# Designing a minibinder for the DUF2799 domain-containing protein of Saccharophagus degradans

Target sequence: MNIIKKLTPLVVSALVLSGCASLSEEECLVADWHQIGVEDGSAGRDVNYLANHRKACAKVGVTPSLAQYEKGHALGAERYCVYANGLALGERGGAYNNVCSGELESEFGDGYHLGRARFDQRKIVSMLEETLVGYQDELEKVYEDIALTEEIIVSDASTPEERREALIEIELMRDSIPLLESEIDITYKELDENKRRLERLLK

Starting binder: MKEFKLIIEEEEGKLRIYLIYGKGNLGVALPAPEGVEPKEYTDFDEAMEALEKLIKAFEKKPFVRRQLEFMLFRVKVAKAMAA

Predicted complex (target, then binder):
């Protein structure tokens, strides 16, 4: 089974590794909380993201303006809460974060639910692909293990106990072959059905 | 919601394990280990826990362990499809 892990090179500076674009102490001292609210809302961050700014700015004794932040955040949320952004969030499996609740929910929610359905269906297809490859690899391994077990059964070096255990195990392995072949056939058909479902979700 | 069931039975010293999910139907026949309780499971998490106990019980039998691990993965697929 080949599991491909894609390692995306992460190029980050030490100044931004403390999380999602935390404010520096200098930025805290000159902060425009209305504009910071607009930026956070436009990025789809919940109003509770202000807690991160409060923590970042506590070191220099700056307390964010809740009223200005919320005002800016509402404006930014209006820009964020569109169908395309809902779809993108859903397609990457993101959690629905309530930024677009209430009056803003309509088109964003429709996009999110479609995108989420696509994400969930891709996960099912991926899991079925892994299942199929796993069964195909096991069938090959079973034939290899049968050959090795036959050697144990006939070897003069084997004890009576080892030989008896080998005879039991080789029967299980031989009986598994038609079951594995049936599972491969079933899984192939199931994968085909779920790929077709995914194709319908993508149209 | 599609029917899901893991069935663990004992017959004449053999443990028979069946997994029913959607269109699929898996069966495995194993030598009965000590301490396994025959039961039907309809909850995904309880079925996964039961299979994990069986996997541990067959730790020193690599072939049997692999069959149980495949069945556990199938329960995970069924759970994902049911969500």
């Amino acid at each position: 089974m080949n599991i491909i892990k894609k390692l995306t090179p992460l190029v980050v500076s030490a100044l931004v590794l403390s999380g999602c674009a935390s404010l520096s102490e200098e930025e805290c001292l000159v902060a425009d909380w209305h504009q910071i609210g607009v930026e956070d809302g436009s990025a789809g961050r919940d109003v509770n993201y202000l807690a991160n700014h409060r923590k970042a700015c506590a070191k220099v004794g700056v307390t964010p303006s809740l009223a200005q932040y919320e005002k800016g955040h509402a404006l930014g949320a209006e820009r964020y809460c569109v169908y395309a952004n809902g779809l993108a969030l859903g397609e990457r499996g993101g959690a629905y974060n309530n930024v677009c609740s209430g009056e803003l929910e309509s088109e964003f929610g429709d996009g999110y639910h479609l995108g989420r359905a696509r994400f969930d269906q891709r996960k099912i297809v991926s899991m079925l692909e892994e299942t199929l490859v796993g069964y195909q690899d096991e069938l090959e391994k079973v034939y290899e293990d049968i050959a090795l077990t036959e050697e144990i059964i006939v070897s003069d070096a084997s004890t009576p106990e080892e030989r008896r255990e080998a005879l039991i195990e080789i029967e299980l392995m031989r009986d598994s072959i038609p079951l594995l072949e049936s599972e491969i056939d079933i899984t192939y058909k199931e994968l085909d059905e779920n790929k077709r479902r995914l194709e319908r979700l993508l149209k | 919601m599609k029917e899901f069931k893991l069935i663990i039975e004992e017959e004449e010293g053999k443990l028979r394990i069946y997994l029913i999910y959607g269109k699929g139907n898996l069966g495995v026949a194993l030598p009965a280990p000590e301490g396994v309780e025959p039961k039907e499971y309809t909850d995904f998490d309880e079925a996964m826990e039961a299979l994990e106990k069986l996997i541990k019980a067959f730790e020193k039998k690599p072939f049997v362990r692999r069959q149980l691990e495949f069945m556990l993965f199938r329960v995970k697929v069924a759970k994902a499809m049911a969500a």

All structures and binding effects here are computed estimates, untested by experiment.

## Trial 1

Which way does binding move with Lys53Glu/Phe73Glu? It is predicted to stay about level. On binder helix 2, Phe73 rests against target Met127 and Glu130, whereas Glu73 finds no lasting partner, suggesting the ring is dispensable. Position 53, on helix 1, makes no steady contact in either form. The starting design remains the template, the best design so far, on which each trial builds.

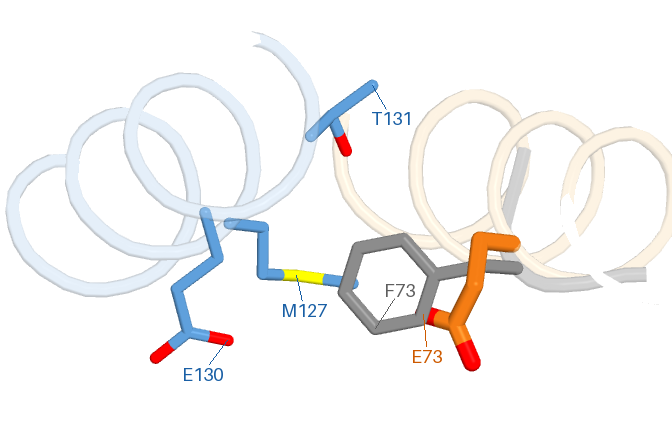
Phe73Glu, with the old side chain gray, the new one orange, and target Met127, Glu130 and Thr131 blue. These views use one predicted model apiece and draw its polar contacts as dashes; the text counts only contacts that most of the models share.

## Trial 2

Is there any benefit from Arg66Asn/Phe73Val? None: the pair is a large predicted liability, with no reliable bound structure. In the template, Arg66 on helix 2 forms salt bridges with target Glu138 and Asp145. Short, neutral asparagine cannot supply these, which may matter more than losing the ring at 73.

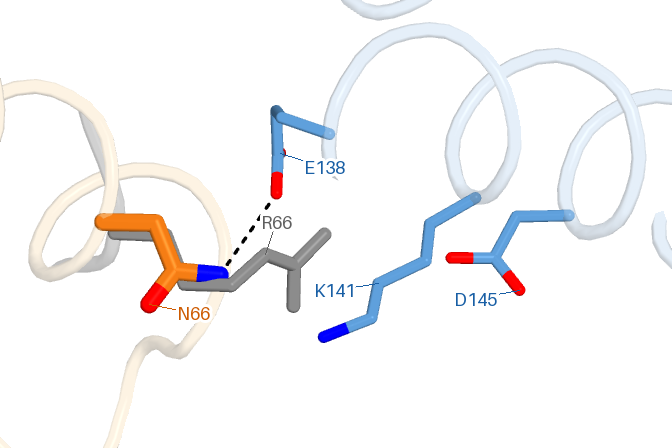
Arg66Asn beside target Glu138, Lys141 and Asp145.

## Trial 3

Is binding lost with Tyr21Phe/Phe70Tyr? Yes, predicted binding falls sharply. Binder Tyr70 keeps the packing against target Gly134, Tyr135 and Glu138 and adds a hydrogen bond to the Gly134 backbone. However, binder residue 21 loses light contacts with target Glu183 and Ile186, and binder Arg74 loses its hydrogen bond to target Thr187. Either hydroxyl change could have disturbed the fit.

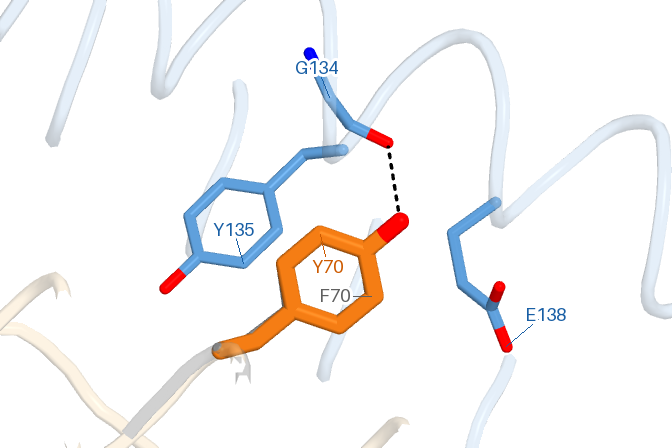
Phe70Tyr beside target Gly134, Tyr135 and Glu138.

## Trial 4

Does Phe63Val/Arg74Gln make a better, worse or equivalent binder? A far worse one in the prediction, with uncertain placement. Both helix 2 residues are well connected in the template: Phe63 nestles among target Val142, Leu172, Met173 and Ser176, while Arg74 pairs with target Glu183 and Glu190. Valine probably underfills that patch, and glutamine lacks the charge.

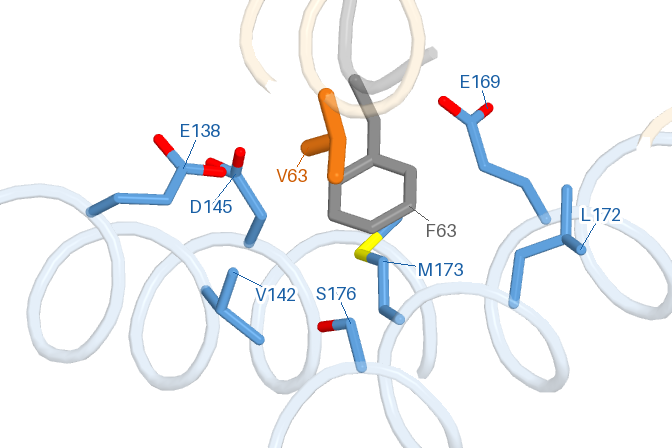
Phe63Val, overlaid on the template's pose, near target Val142, Leu172 and Met173.

## Trial 5

How does binding respond to Arg66Lys/Phe70Trp? It is predicted to deteriorate greatly, and no dependable complex emerges. Lysine keeps the charge but lacks arginine's broad hydrogen-bonding group, and tryptophan may be too bulky beside target Gly134 and Tyr135. Their effects cannot be separated.

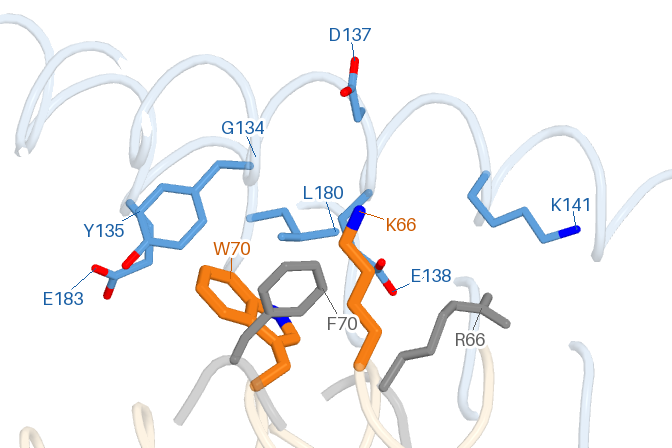
Phe70Trp and Arg66Lys near target Gly134, Tyr135, Glu138 and Lys141.

## Trial 6

Does Gly27Ala/Phe63Tyr/Arg74Lys/Met81Arg bring any benefit? No, it carries a heavy predicted cost and leaves the binding mode unresolved. Polar groups arrive where binder Phe63 meets a largely hydrophobic patch and binder Met81 meets target Ile124. Lysine at 74 may also fail to reproduce arginine's network.

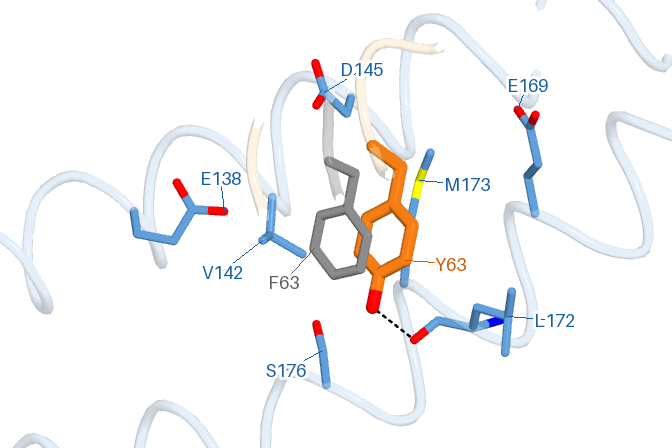
Phe63Tyr near target Val142, Leu172, Met173 and Ser176.

## Trial 7

Does Lys23Asn/Phe63Leu/Arg66Leu/Arg74Asp cost binding? Yes, modelled binding declines steeply, with no trustworthy arrangement to inspect. The binder gives up the positive charges that paired with target Glu193, Glu138, Asp145, Glu183 and Glu190, and its new Asp74 would probably repel the last two.

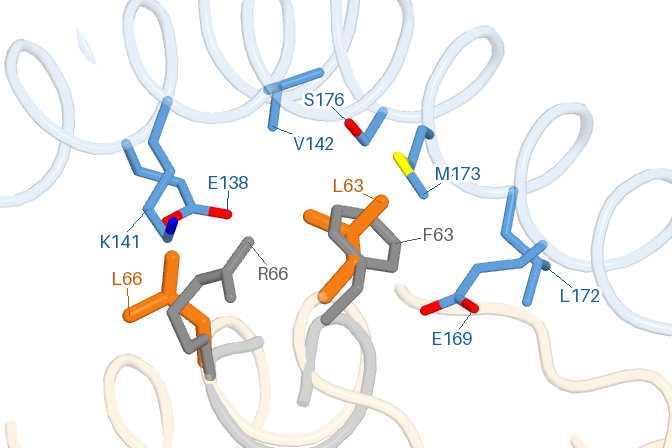
Phe63Leu and Arg66Leu, overlaid on the template's pose, near target Glu138, Val142 and Met173.

## Trial 8

How does Leu26Arg/Phe73Leu/Ala80Glu/Met81Val compare with the template? It is predicted to be roughly equivalent. Arg26, on binder strand 3, adds salt bridges to target Glu183 and Glu190. Binder Glu80 pairs with target Lys123 but approaches the like-charged Asp120, while binder Val81 still touches target Ile124. Repulsion and the cost of stripping water from charges may offset the gains, and the template stays.

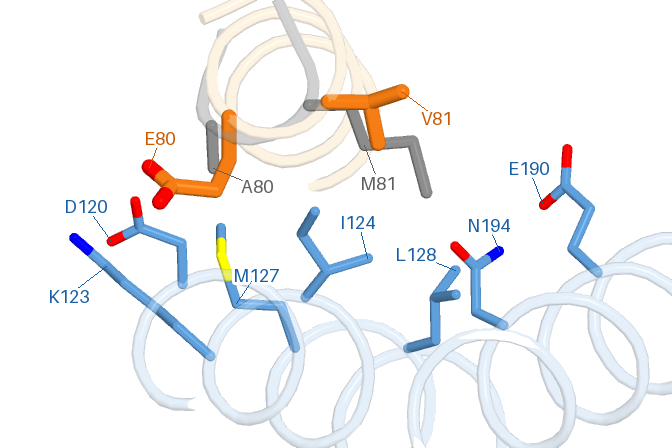
Ala80Glu and Met81Val near target Asp120, Lys123, Ile124 and Met127.

## Trial 9

In which direction does Lys23Glu/Phe63Leu/Phe70Met/Phe73His shift binding? Downward, according to the prediction. Reversing the charge at binder loop position 23 removes the salt bridge to target Glu193, and binder Leu63 retains only target Met173 from the ring's former partners. Binder Met70 reaches target Leu180 and binder His73 hydrogen-bonds to target Thr131, apparently without compensating.

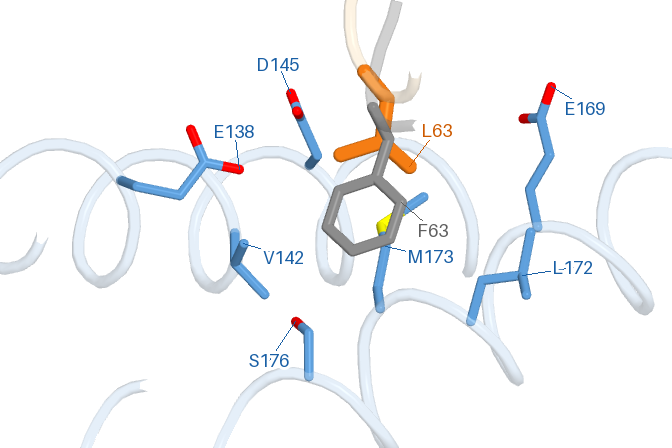
Phe63Leu near target Val142, Leu172, Met173 and Ser176.

## Trial 10

Is anything gained from Gly27Glu/Phe73Gln? Yes, there is a predicted benefit, and this variant becomes the template. Binder Gln73 trades the ring's packing for hydrogen bonds to target Thr131 and the Met127 backbone, so a neutral amide seems to suit this spot. Glu27, on binder strand 3, only grazes target Leu172. Glutamine offers the more visible explanation, but neither mutation is tested alone.

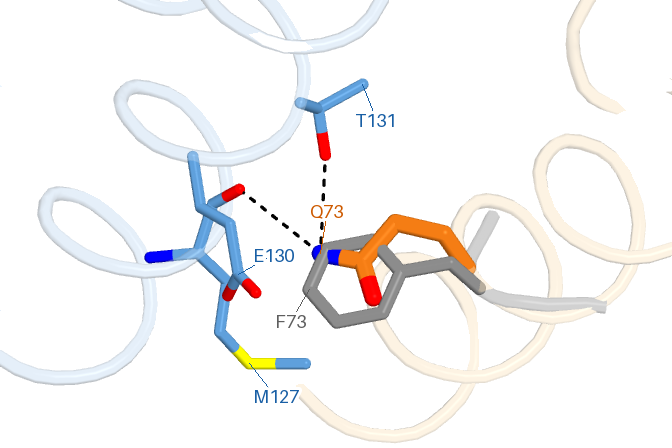
Phe73Gln beside target Met127, Glu130 and Thr131.

## Trial 11

Is binding lost with Asn25Val/Phe63Val/Phe70His/Met81Tyr? Yes, it is expected to decline. Binder Val63 no longer reaches target Ser176. Binder His70 keeps the same neighbours but is more polar, and binder Gln67 loses its hydrogen bond to target Glu138. These changes may outweigh new hydrogen bonds from binder Tyr81 to target Glu190 and Asn194.

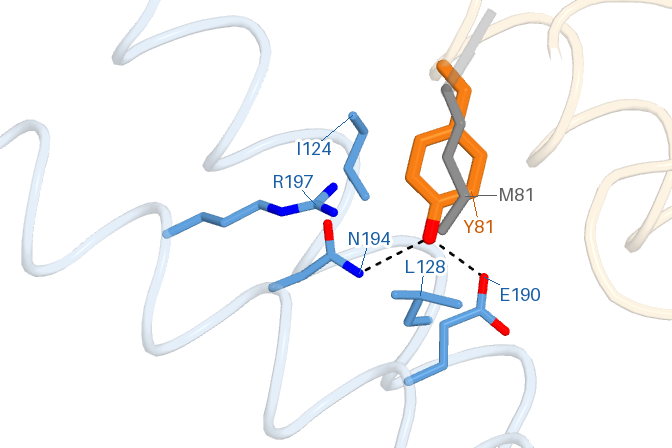
Met81Tyr near target Ile124, Leu128, Glu190 and Asn194.

## Trial 12

Is Val28Leu/Ala29Met/Pro38Glu/Phe70Leu better, worse or equivalent? It is a better predicted binder, and all four mutations enter the template. Binder Leu70 preserves the packing against target Gly134, Tyr135 and Glu138. On strand 3, Leu28 and Met29 brush target Leu179 and Leu172 respectively, while binder loop residue Glu38 has no steady contact. Binder Tyr21 gains a hydrogen bond to target Glu183, against which binder Leu26 also settles. The strands may now sit more snugly, though no single mutation can take the credit.

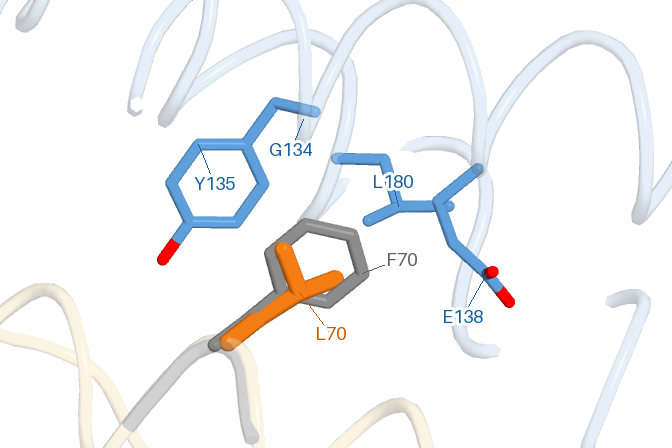
Phe70Leu near target Gly134, Tyr135, Glu138 and Leu180.

## Trial 13

Which way does Lys23Leu/Leu28Val/Leu70Ile/Ala80Gly move binding? Predicted binding deteriorates markedly. The binder loses its salt bridge to target Glu193 and its light touch on Leu179. Isoleucine, branched nearer the backbone, misses target Gly134, while glycine gives up packing against target Met127 and may loosen helix 2. These losses plausibly add up.

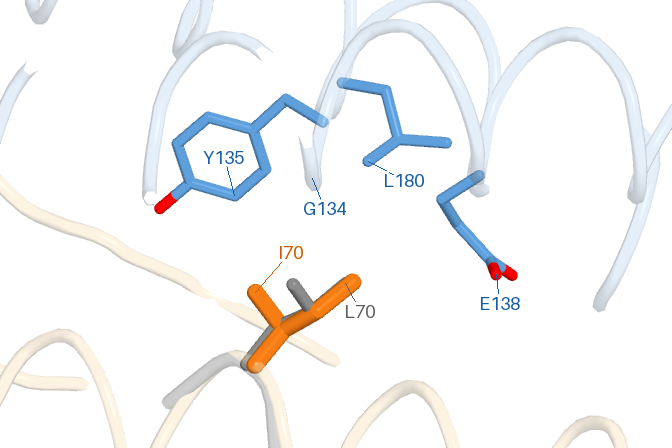
Leu70Ile near target Gly134, Tyr135, Glu138 and Leu180.

## Trial 14

Does Leu26Ala/Leu70Phe/Gln73Lys/Lys76Glu offer any advantage? None: it is a predicted liability. Binder Lys73 exchanges the hydrogen bond to target Thr131 for a salt bridge to Glu130. Binder Ala26 scarcely reaches target Glu183, and binder Tyr21 and Arg74 lose their hydrogen bonds. Phenylalanine at 70 touches the same residues as leucine, so its contacts explain little.

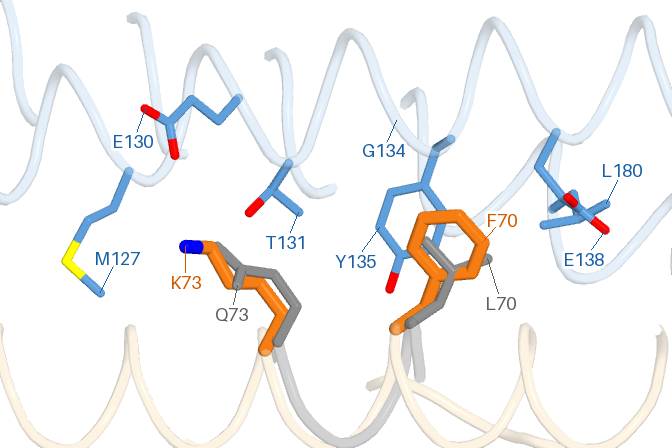
Leu70Phe and Gln73Lys near target Glu130, Thr131, Gly134 and Tyr135.

## Trial 15

Does Arg66Glu/Arg74Tyr/Ala80Met/Met81Lys cost binding? Yes, computed binding drops severely, and the binder cannot be placed reliably. Both arginines that faced acidic target residues are gone, one replaced by a probably repulsive glutamate. Lysine also brings charge to where methionine lay against target Ile124 and Leu128.

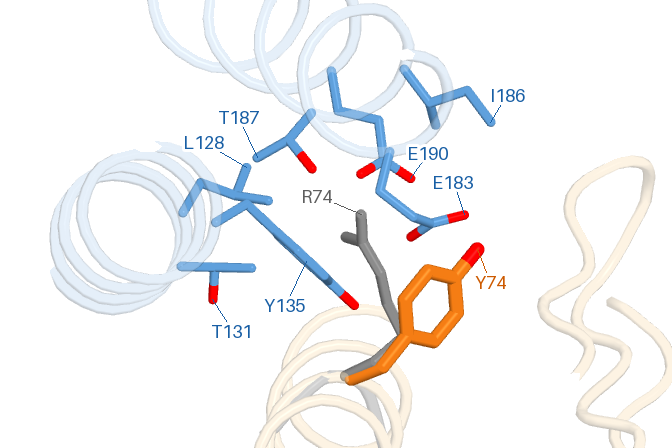
Arg74Tyr, overlaid on the template's pose, near target Glu183, Thr187 and Glu190.

## Trial 16

How does Glu3Gly/Lys53Glu rate against the template? About equivalent in the prediction, so neither mutation is kept. Binder positions 3, in a loop, and 53, on helix 1, make no lasting target contact before or after.

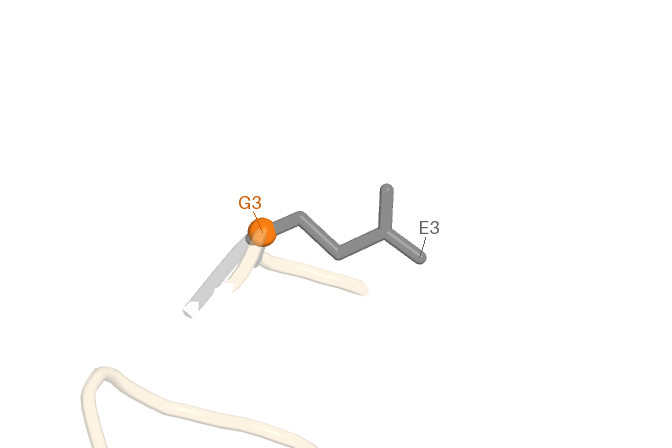
Glu3Gly, with no target residue near enough to draw.

## Trial 17

What happens to binding with Tyr21Leu/Arg74Gln/Ala80Gly/Met81Pro? It is predicted to weaken greatly. Binder Gln74 hydrogen-bonds to target Tyr135 but forfeits the links to Glu183, Thr187 and Glu190, and binder Leu21 cannot hydrogen-bond to target Glu183. Glycine and proline may also fray the end of helix 2.

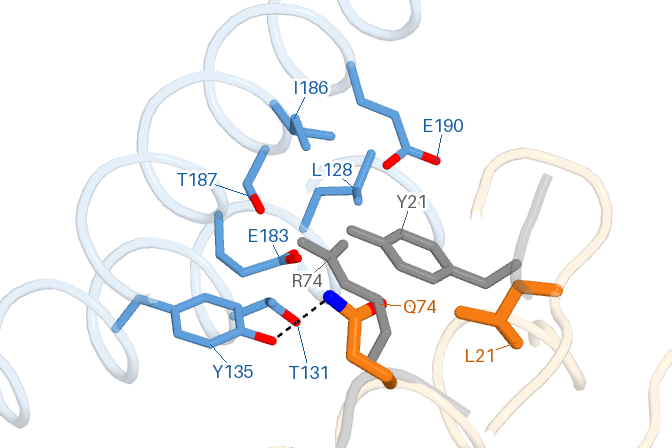
Arg74Gln and Tyr21Leu near target Tyr135, Glu183, Thr187 and Glu190.

## What this target wants

The best predicted design comes from trial 12 and carries Gly27Glu/Val28Leu/Ala29Met/Pro38Glu/Phe70Leu/Phe73Gln. Its interface is modelled with confidence.

Final binder: MKEFKLIIEEEEGKLRIYLIYGKGNLELMLPAPEGVEEKEYTDFDEAMEALEKLIKAFEKKPFVRRQLELMLQRVKVAKAMAA

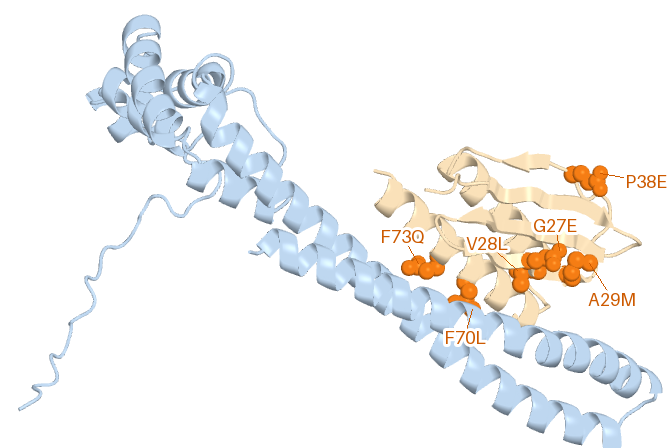
The final complex, with the target pale blue, the binder pale orange and the mutated side chains as orange spheres.

The predictions favor a binder helix that combines positive charge with closely fitted hydrophobic side chains. Binder Arg66 serves target Glu138 and Asp145, and binder Arg74 serves target Glu183, Thr187 and Glu190. Every variant replacing either fares far worse, even with lysine, although mutations always come in groups, so individual preferences are inferences.

Elsewhere on that helix, the predictions favor phenylalanine at 63, leucine at 70, a neutral hydrogen-bonding glutamine at 73, and nonpolar residues at 77, 80 and 81 against target Ile124, Met127 and Leu128. Binder Tyr21 and Lys23 add polar links to target Glu183 and Glu193.

They argue against removing or reversing the binder's paired positive charges, shrinking residue 63, placing bulkier or polar rings at 70, and putting glycine or proline near the helix end. Extra salt bridges or hydrogen bonds do not by themselves ensure a predicted gain.